Antibody Fv variants against a DUF1636 domain-containing protein

The target is a DUF1636 domain-containing protein from Alphaproteobacteria, possibly a single domain of it: MTAACMQGCTRSVALSVRAPGKMAYLFGETGIADVVDIVTFIEMYSASPDGDLADARPLGQLRFKAIARIPA

The starting binder is an antibody Fv with heavy and light variable domains: VH: QVQLQQSGAELVRPGTSVKVSCKASGYDITDYNHQWIKQRPGQGLEWIGVIILVMRDEDYNANFKGKATLTADKSSSIVYMQLSSLTSDDSAVYFCARNGAPPALYLGYWGQGTTLTVSS VL: DVVMTQTPLSLPVSLGDQASISCSSSQSLLDDHGNNYLHWYLQKPGQSPKLLIYKASNRASGVPDRFSGSGSGTYFTLKISRVEAEDLGVYFCSQSLRPPLTFGGGTKLEIK

Backbone model:
């Protein structure tokens, strides 16, 4: 599983999380205020066999920053 | 070319429910967040909630939990807001709005509004 | 909740005047990337609100350059360099950093 900042920390920061055989997620404008929610996301994503998170409510404000979900 | 066309005015009795529609054109609704705003005369603007179609989720103002339910029909390009257990305090104009391109949270496009009147 | 306070409540002007509207927030709207999540909307009589300015200082598409936004943190200003008749209506500021999204109480720009 890989989670990385795809660009330097500029105004349109994108976060991509993907793993082989799993749904990929892209978020934008993530920052220090999102660290707790990102950790929660990574834990849920790691536990998900297909990476498709059916219940995103634990992600709080990170949900509002989602750009895309990309099937495996 | 982005447009949001809301359903027409509603006159309803207390204790009933109403479902307001917001027909979107010019874009794919699954790519954007959509929000609902209440405006009573002389009372400014109040946020009801957001439907987050990318994440298949919704979030609500605490004042509207249990009052409002946000849904969408992807195939018809319609987002909905249902209001339940209506009272005179629910009489207002309701707007649907689409966010700017994700992750933007500002309201880039607004529907024309739907007037709801709750009277006995 | 983040409280948004607008002043003045009513702003009477003559056409051609400069107008200035203030908005303050109970919490900073500045993120760690330097963005201010403060937005301005205009609601003309009988119409829905329309976006004017996003992220404090960026004009939305089609908004004339006589509109400008400034400020940071907890205090923001919208200026209209020369008021025209089409500018009359109610102006709202809004924050989008923290749910619930909240709006200022509005400033009515009207002819004196």
């Amino acid at each position: 599983m890989t989670a990385a900042c795809m660009q330097g920390c500029t105004r349109s920061v994108a976060l991509s999380v993907r793993a082989p055989g799993k749904m990929a997620y892209l978020f934008g404008e993530t920052g220090i205020a999102d660290v707790v929610d990102i950790v929660t996301f990574i834990e849920m994503y790691s536990a998900s066999p297909d990476g498709d998170l059916a219940d995103a409510r634990p992600l709080g404000q990170l949900r509002f920053k989602a750009i895309a979900r990309i099937p495996a | 070319q982005v447009q949001l066309q809301q359903s027409g005015a509603e006159l309803v009795r207390p204790g009933t429910s109403v479902k307001v529609s917001c027909k979107a054109s010019g874009y794919d609704i699954t790519d954007y967040n959509h929000q609902w705003i209440k405006q009573r005369p002389g009372q400014g603007l109040e946020w009801i909630g957001v439907i987050i179609l990318v994440m298949r989720d919704e979030d609500y103002n605490a004042n509207f939990k249990g009052k409002a339910t946000l849904t969408a029909d992807k195939s018809s390009s319609i987002v909905y807001m249902q209001l339940s257990s209506l009272t005179s305090d629910d009489s207002a104009v309701y707007f649907c709005a689409r966010n700017g391109a994700p992750p933007a949270l500002y309201l880039g496009y607004w529907g024309q509004g739907t007037t709801l009147t709750v009277s006995s | 909740d983040v409280v948004m306070t607008q002043t003045p409540l009513s702003l009477p002007v003559s056409l051609g005047d400069q107008a200035s509207i203030s908005c303050s927030s109970s919490q900073s709207l500045l993120d760690d990337h330097g963005n201010n999540y403060l937005h301005w909307y205009l609601q003309k009589p009988g119409q829905s609100p329309k976006l004017l300015i996003y992220k404090a200082s960026n004009r939305a598409s089609g908004v004339p350059d006589r509109f400008s936004g400034s400020g940071s943190g907890t205090y923001f200003t919208l200026k209209i360099s020369r008021v025209e008749a089409e500018d009359l209506g109610v102006y709202f500021c809004s924050q989008s950093l923290r749910p619930p999204l909240t709006f200022g109480g509005g400033t009515k720009l009207e002819i004196k």

Numbering runs sequentially along each chain. Binder residues are marked heavy or light, and unmarked residues are the target's. All structures and binding effects here are predictions from modelled interfaces, not measurements.

The site centres on the target's helical residues Gln61, Arg63, Phe64 and Lys65 and the stretch running on to Arg69. Heavy CDR-H2 lies along this surface and reaches the loop carrying Asp52. Heavy CDR-H3 and light CDR-L1 and CDR-L2 meet the segment from Gly28 to Ile32, while light CDR-L3 faces Gln61 and Phe64. Each variant is built on the best design so far, the incumbent, and compared with it.

Variant 1. Heavy Arg56 goes to Thr. This CDR-H2 arginine forms a salt bridge with Asp52, hydrogen-bonds to the Leu53 backbone and lies against Arg69 despite their like charge. Engagement with the target likely fades, and the starting design stays. Threonine hydrogen-bonds to Arg69 but gives up Asp52 and Leu53. Relieving the repulsion apparently does not make up for so short a side chain.

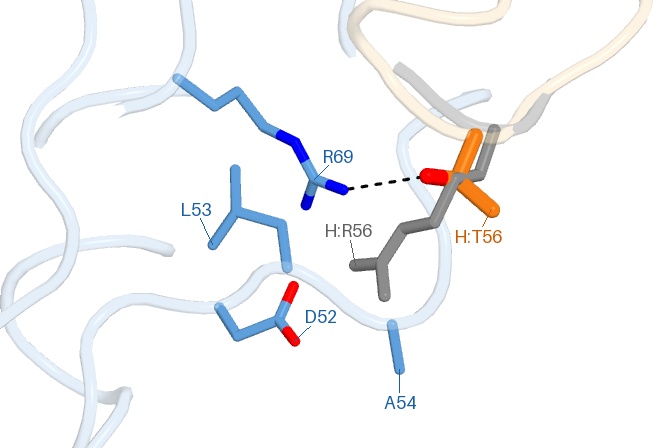
Heavy Arg56 to Thr near Asp52, Leu53 and Arg69, with the old side chain gray, the new one orange and target residues blue. Here and below, any dashes link polar atoms that lie close in one sampled model; a bond that most other predictions lack is treated as absent in the text.

Variant 2. Light Tyr37, which hydrogen-bonds to Glu29 from CDR-L1, goes to His. The variant should bind about as avidly as the incumbent, which is retained. Histidine only grazes Glu29, so that hydrogen bond seems to contribute little.

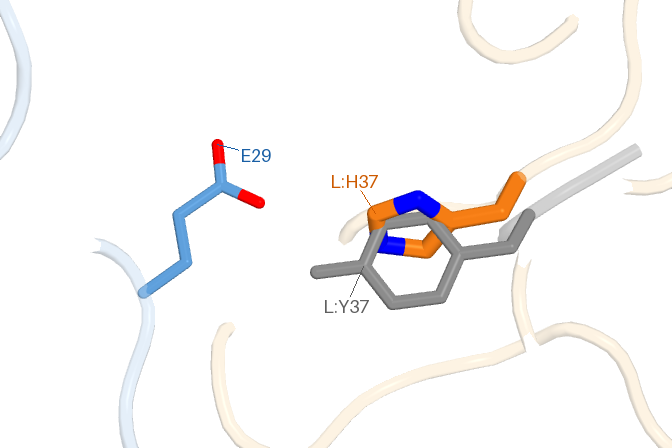
Light Tyr37 to His beside Glu29.

Variant 3. Heavy Val54 goes to Ile and heavy Leu105 to Ser. The valine, in CDR-H2, rests on Ala66 and Ala68 and hydrogen-bonds through its backbone to Arg69; the leucine, in CDR-H3, touches Phe64. This is likely a better binder, and it becomes the incumbent. Isoleucine keeps the valine's contacts and adds Ile67, while serine makes no lasting contact. Fuller hydrophobic coverage of the strand is a plausible reason, though neither replacement is tested alone.

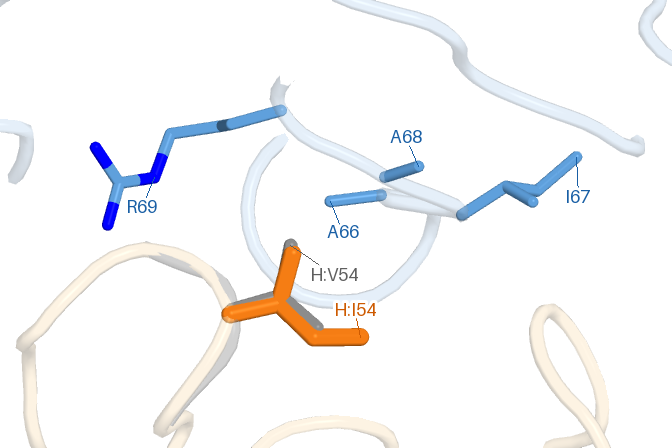
Heavy Val54 to Ile along Ala66, Ile67, Ala68 and Arg69.

Variant 4. Heavy Arg56 goes to Gln and light Tyr37 to Phe, changing the partners of Asp52 and Glu29 respectively. In the modelled complex the variant binds less favorably, and it is dropped. Glutamine only leans on Arg69, and phenylalanine meets Glu29 without a hydrogen bond. The earlier single replacements make the arginine's loss the likelier cause.

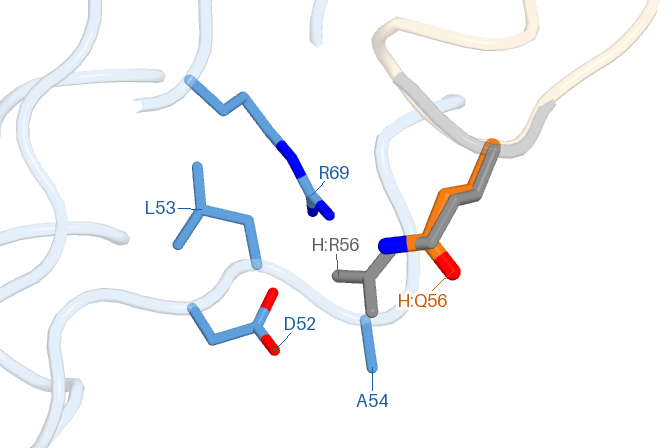
Heavy Arg56 to Gln near Asp52, Leu53 and Arg69.

Variant 5. Heavy Asn33 goes to Trp and light Pro99 to Leu. The CDR-H1 asparagine just brushes Phe64, and the CDR-L3 proline sits against Gln61 and Phe64. The variant is predicted to associate far less readily and is set aside. Both new side chains touch Phe64, and the leucine's backbone hydrogen-bonds to Gln61, but heavy Ile54 loses Ile67 and heavy Asp59 loses Phe64. Added bulk may be displacing CDR-H2.

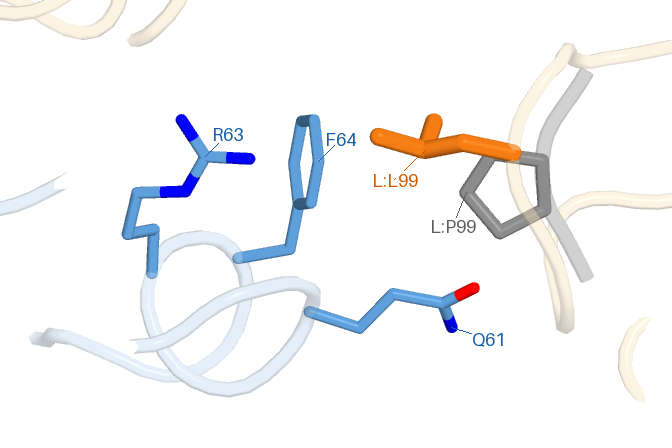
Light Pro99 to Leu beside Gln61, Arg63 and Phe64.

Variant 6. Heavy Asp59 goes to Arg and heavy Pro102 to Phe. The aspartate, in CDR-H2, pairs with Arg63 and touches Phe64; the proline, in CDR-H3, lies on Ile67. Predicted affinity falls far below the incumbent's, and neither replacement is kept. The model finds no reliable binding arrangement, so there are no new contacts to interpret. A positive charge facing Arg63 could be responsible, as could an aromatic ring in place of a compact proline.

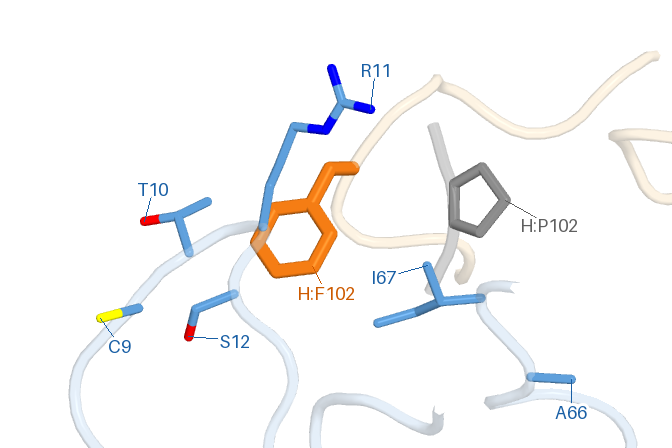
Heavy Pro102 to Phe, laid onto the earlier design's pose, near Cys9 to Ser12, Ala66 and Ile67.

Variant 7. Heavy Asn33, at the edge of Phe64, goes to Phe. Engagement likely weakens sharply, so the incumbent stands. The new ring contacts Phe64, but heavy Ile54 again loses Ile67, and light Asp32 no longer packs against Ile32. As with tryptophan, an aromatic here seems to gain a local contact at the expense of the wider fit.

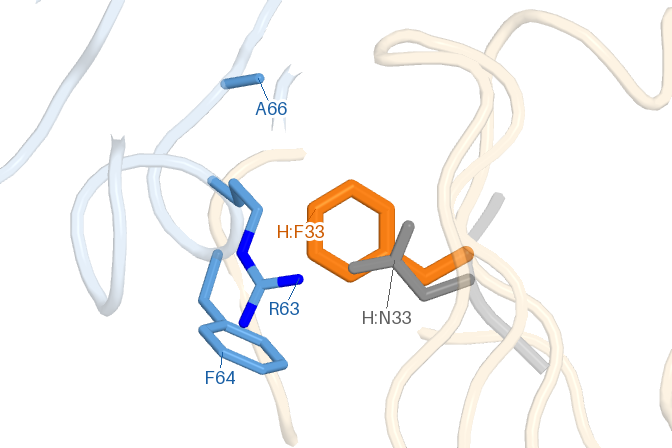
Heavy Asn33 to Phe near Arg63, Phe64 and Ala66.

Variant 8. Heavy Ile52 goes to Val and heavy Ala101 to Gly. The CDR-H2 isoleucine spans Arg63 and Phe64, while the CDR-H3 alanine has no persistent target contact. The variant should bind less avidly and is not kept. Valine holds Phe64 but falls short of Arg63, and glycine stays off the target. Either thinner packing or a looser CDR-H3 could explain the result.

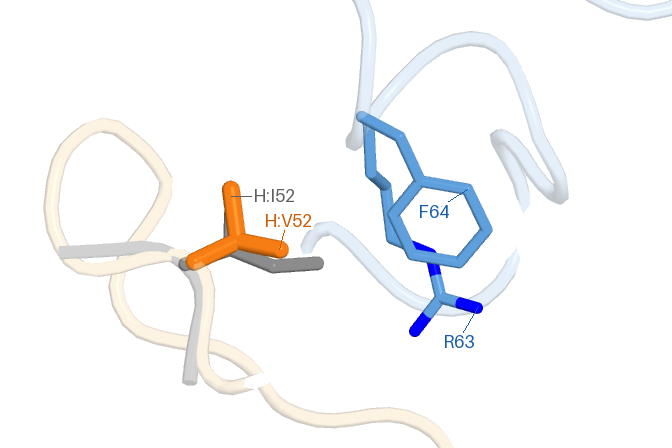
Heavy Ile52 to Val beside Arg63 and Phe64.

Variant 9. Heavy Pro103 goes to Gly and light His33 to Gly. The CDR-H3 proline nestles against Gly28, Glu29, Lys65 and Ile67, and the CDR-L1 histidine hydrogen-bonds to the Thr30 backbone. This is likely a poorer binder, and the incumbent remains. Both glycines merely skim the target. Removing the side chains probably costs contact and makes both loops more flexible.

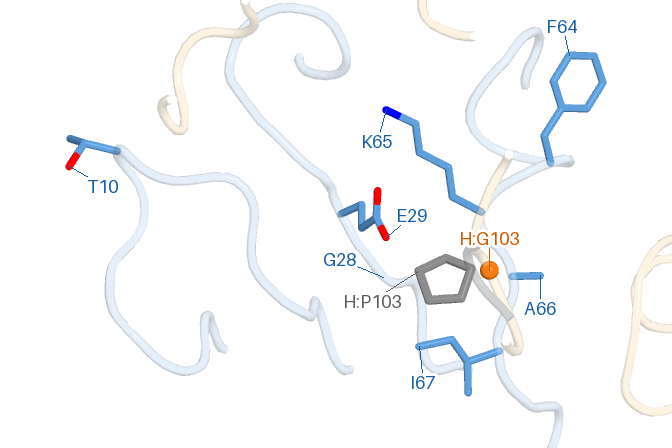
Heavy Pro103 to Gly near Gly28, Glu29, Lys65 and Ile67.

Variant 10. Light Lys55, which forms a salt bridge with Glu29 from CDR-L2, goes to Leu. The modelled complex is less favorable, and the lysine stays. Leucine finds no stable partner, and heavy Val50 loses Phe64. Compared with the second variant, this suggests that Glu29 needs its countercharge more than the tyrosine's hydrogen bond.

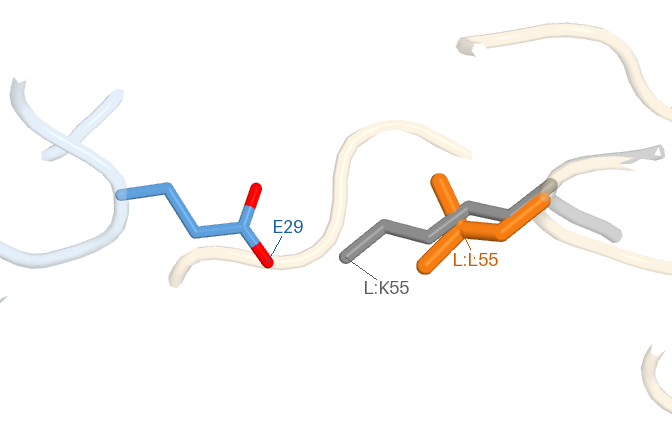
Light Lys55 to Leu beside Glu29.

Variant 11. Heavy Asn33, bordering Phe64, goes to Glu, and light Tyr37, hydrogen-bonded to Glu29, goes to His. The variant is expected to associate much less readily and is discarded. Glutamate only brushes Arg63 and Phe64, forming no salt bridge, and histidine scarcely reaches Glu29. Heavy Ile54 loses Ile67 once more, and light Asp31 comes close to the like-charged Glu29. The histidine was neutral on the starting design, so suspicion falls on the longer, charged glutamate.

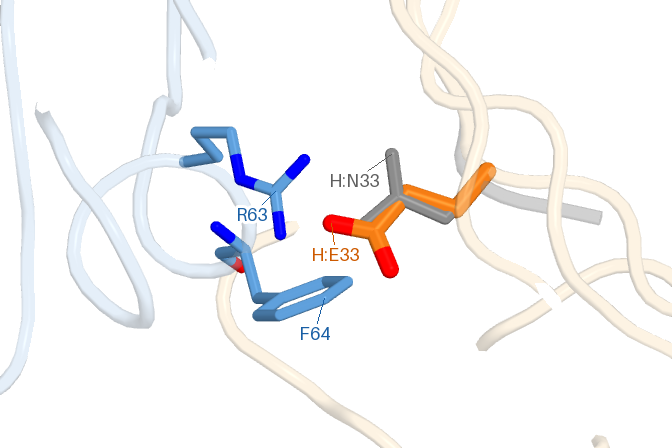
Heavy Asn33 to Glu near Arg63 and Phe64.

Variant 12. Light Pro99, against Gln61 and Phe64, goes to Tyr. Predicted affinity rises, making this the new incumbent. Tyrosine keeps both contacts and adds a backbone hydrogen bond to Gln61; unlike proline, it has a backbone NH to offer. That bond and the ring's packing probably both help. Leucine also bonded to Gln61, but any benefit may have been masked by heavy Trp33.

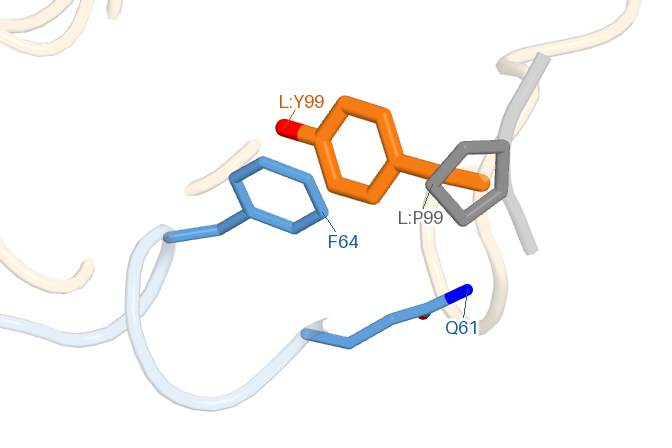
Light Pro99 to Tyr beside Gln61 and Phe64.

Variant 13. Heavy Val50, which touches Phe64 from CDR-H2, goes to Tyr. Engagement likely drops steeply, and the valine stays. Tyrosine still meets Phe64, but heavy Asp59 loses that contact and light Tyr99 loses its hydrogen bond to Gln61. Also gone is a hydrogen bond that heavy Asn33 makes to the Phe64 backbone in the incumbent. The ring probably overfills the space around Phe64.

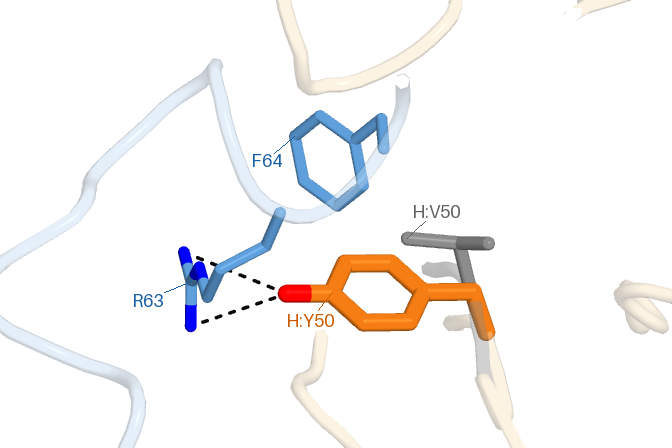
Heavy Val50 to Tyr near Arg63 and Phe64.

Variant 14. Heavy Arg56 goes to Tyr and light Tyr99 to Trp. The arginine contacts Asp52, Leu53 and Arg69, and the tyrosine Gln61 and Phe64. The variant should bind about as avidly as the incumbent, which keeps its place. Heavy Tyr56 gives up Asp52 and Leu53 but lies on Arg69 and hydrogen-bonds to it. Light Trp99 extends to Gly60 and Arg63, while heavy Ile52 and heavy Asp59 lose Phe64. Tyrosine may be an adequate substitute for arginine, or tryptophan may offset its cost.

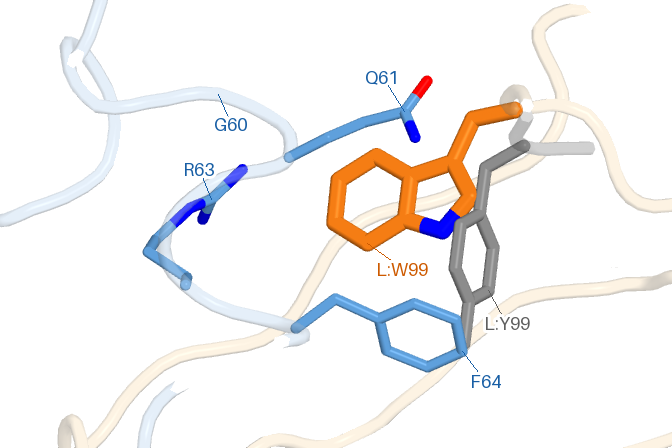
Light Tyr99 to Trp near Gly60, Gln61, Arg63 and Phe64.

Variant 15. Heavy Asn33 goes to Ser and heavy Asp57 to Asn. The asparagine hydrogen-bonds to the Phe64 backbone, and the CDR-H2 aspartate forms a salt bridge with Arg63. This is likely a poorer binder and is not carried forward. Serine falls out of steady contact, while heavy Asn57 touches Ala56 and offers Arg63 only a neutral hydrogen bond. Either loss could account for the decline.

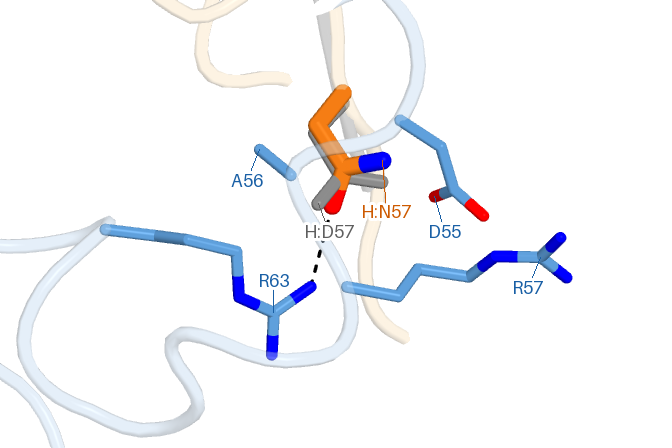
Heavy Asp57 to Asn near Asp55, Ala56, Arg57 and Arg63.

Variant 16. Heavy Gly100 goes to Met and heavy Pro103 to Ala, both in CDR-H3. The glycine makes no regular contact, while the proline meets Gly28, Glu29, Lys65 and Ile67. In the model the variant binds more favorably, and it becomes the incumbent. Methionine stays off the target, alanine keeps all the proline's partners except Ile67, and light Arg98 gains Gln61. These contacts do not clearly explain the gain, which might come from a change in loop shape.

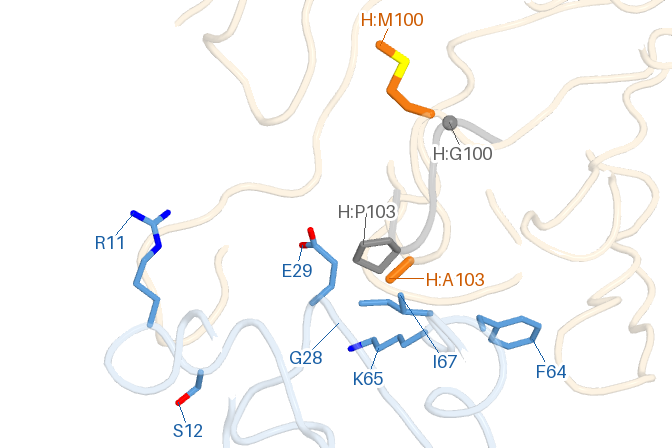
Heavy Pro103 to Ala and heavy Gly100 to Met, with Gly28, Glu29, Phe64, Lys65 and Ile67.

Variant 16 is the best design overall, predicted to bind far better than the start and with a confidently modelled interface. It carries heavy Val54 to Ile, heavy Gly100 to Met, heavy Pro103 to Ala, heavy Leu105 to Ser and light Pro99 to Tyr.

Its sequence is: VH: QVQLQQSGAELVRPGTSVKVSCKASGYDITDYNHQWIKQRPGQGLEWIGVIILIMRDEDYNANFKGKATLTADKSSSIVYMQLSSLTSDDSAVYFCARNMAPAASYLGYWGQGTTLTVSS VL: DVVMTQTPLSLPVSLGDQASISCSSSQSLLDDHGNNYLHWYLQKPGQSPKLLIYKASNRASGVPDRFSGSGSGTYFTLKISRVEAEDLGVYFCSQSLRYPLTFGGGTKLEIK

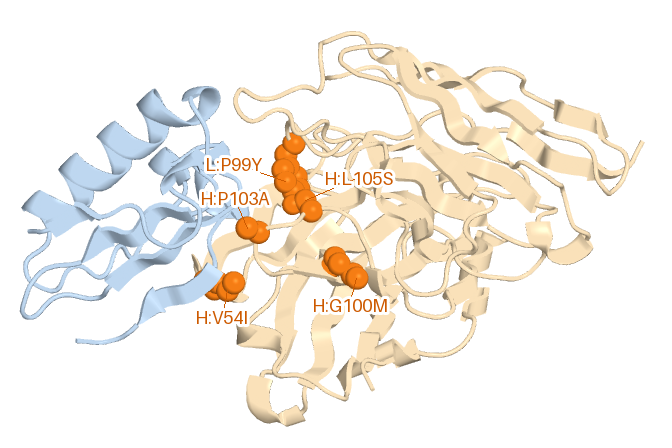
The final complex, with the target pale blue, the binder pale orange and side chains that differ from the start as orange spheres.

For this target, the predictions favor a close but uncrowded fit around Phe64: compact aliphatic side chains at heavy Val50 and heavy Ile52, a small amide at heavy Asn33, and an aromatic at light Tyr99, whose backbone also engages Gln61. Along Ala66 to Arg69 they favor hydrophobic coverage, as from heavy Ile54 and heavy Pro102, with a small side chain such as heavy Ala103 beside Gly28 and Lys65. The evidence for heavy positions 52, 54, 102 and 103 comes only from paired replacements.

They also favor complementary charges: light Lys55 for Glu29, heavy Arg56 for Asp52 and, less cleanly tested, heavy Asp57 and heavy Asp59 for Arg63. Light position 37 tolerates histidine, and tyrosine may serve at heavy position 56. The predictions argue most strongly against aromatics at heavy positions 33 and 50, and also against glutamate at heavy 33, smaller neutral residues at heavy 56, and trimming contact residues to glycine.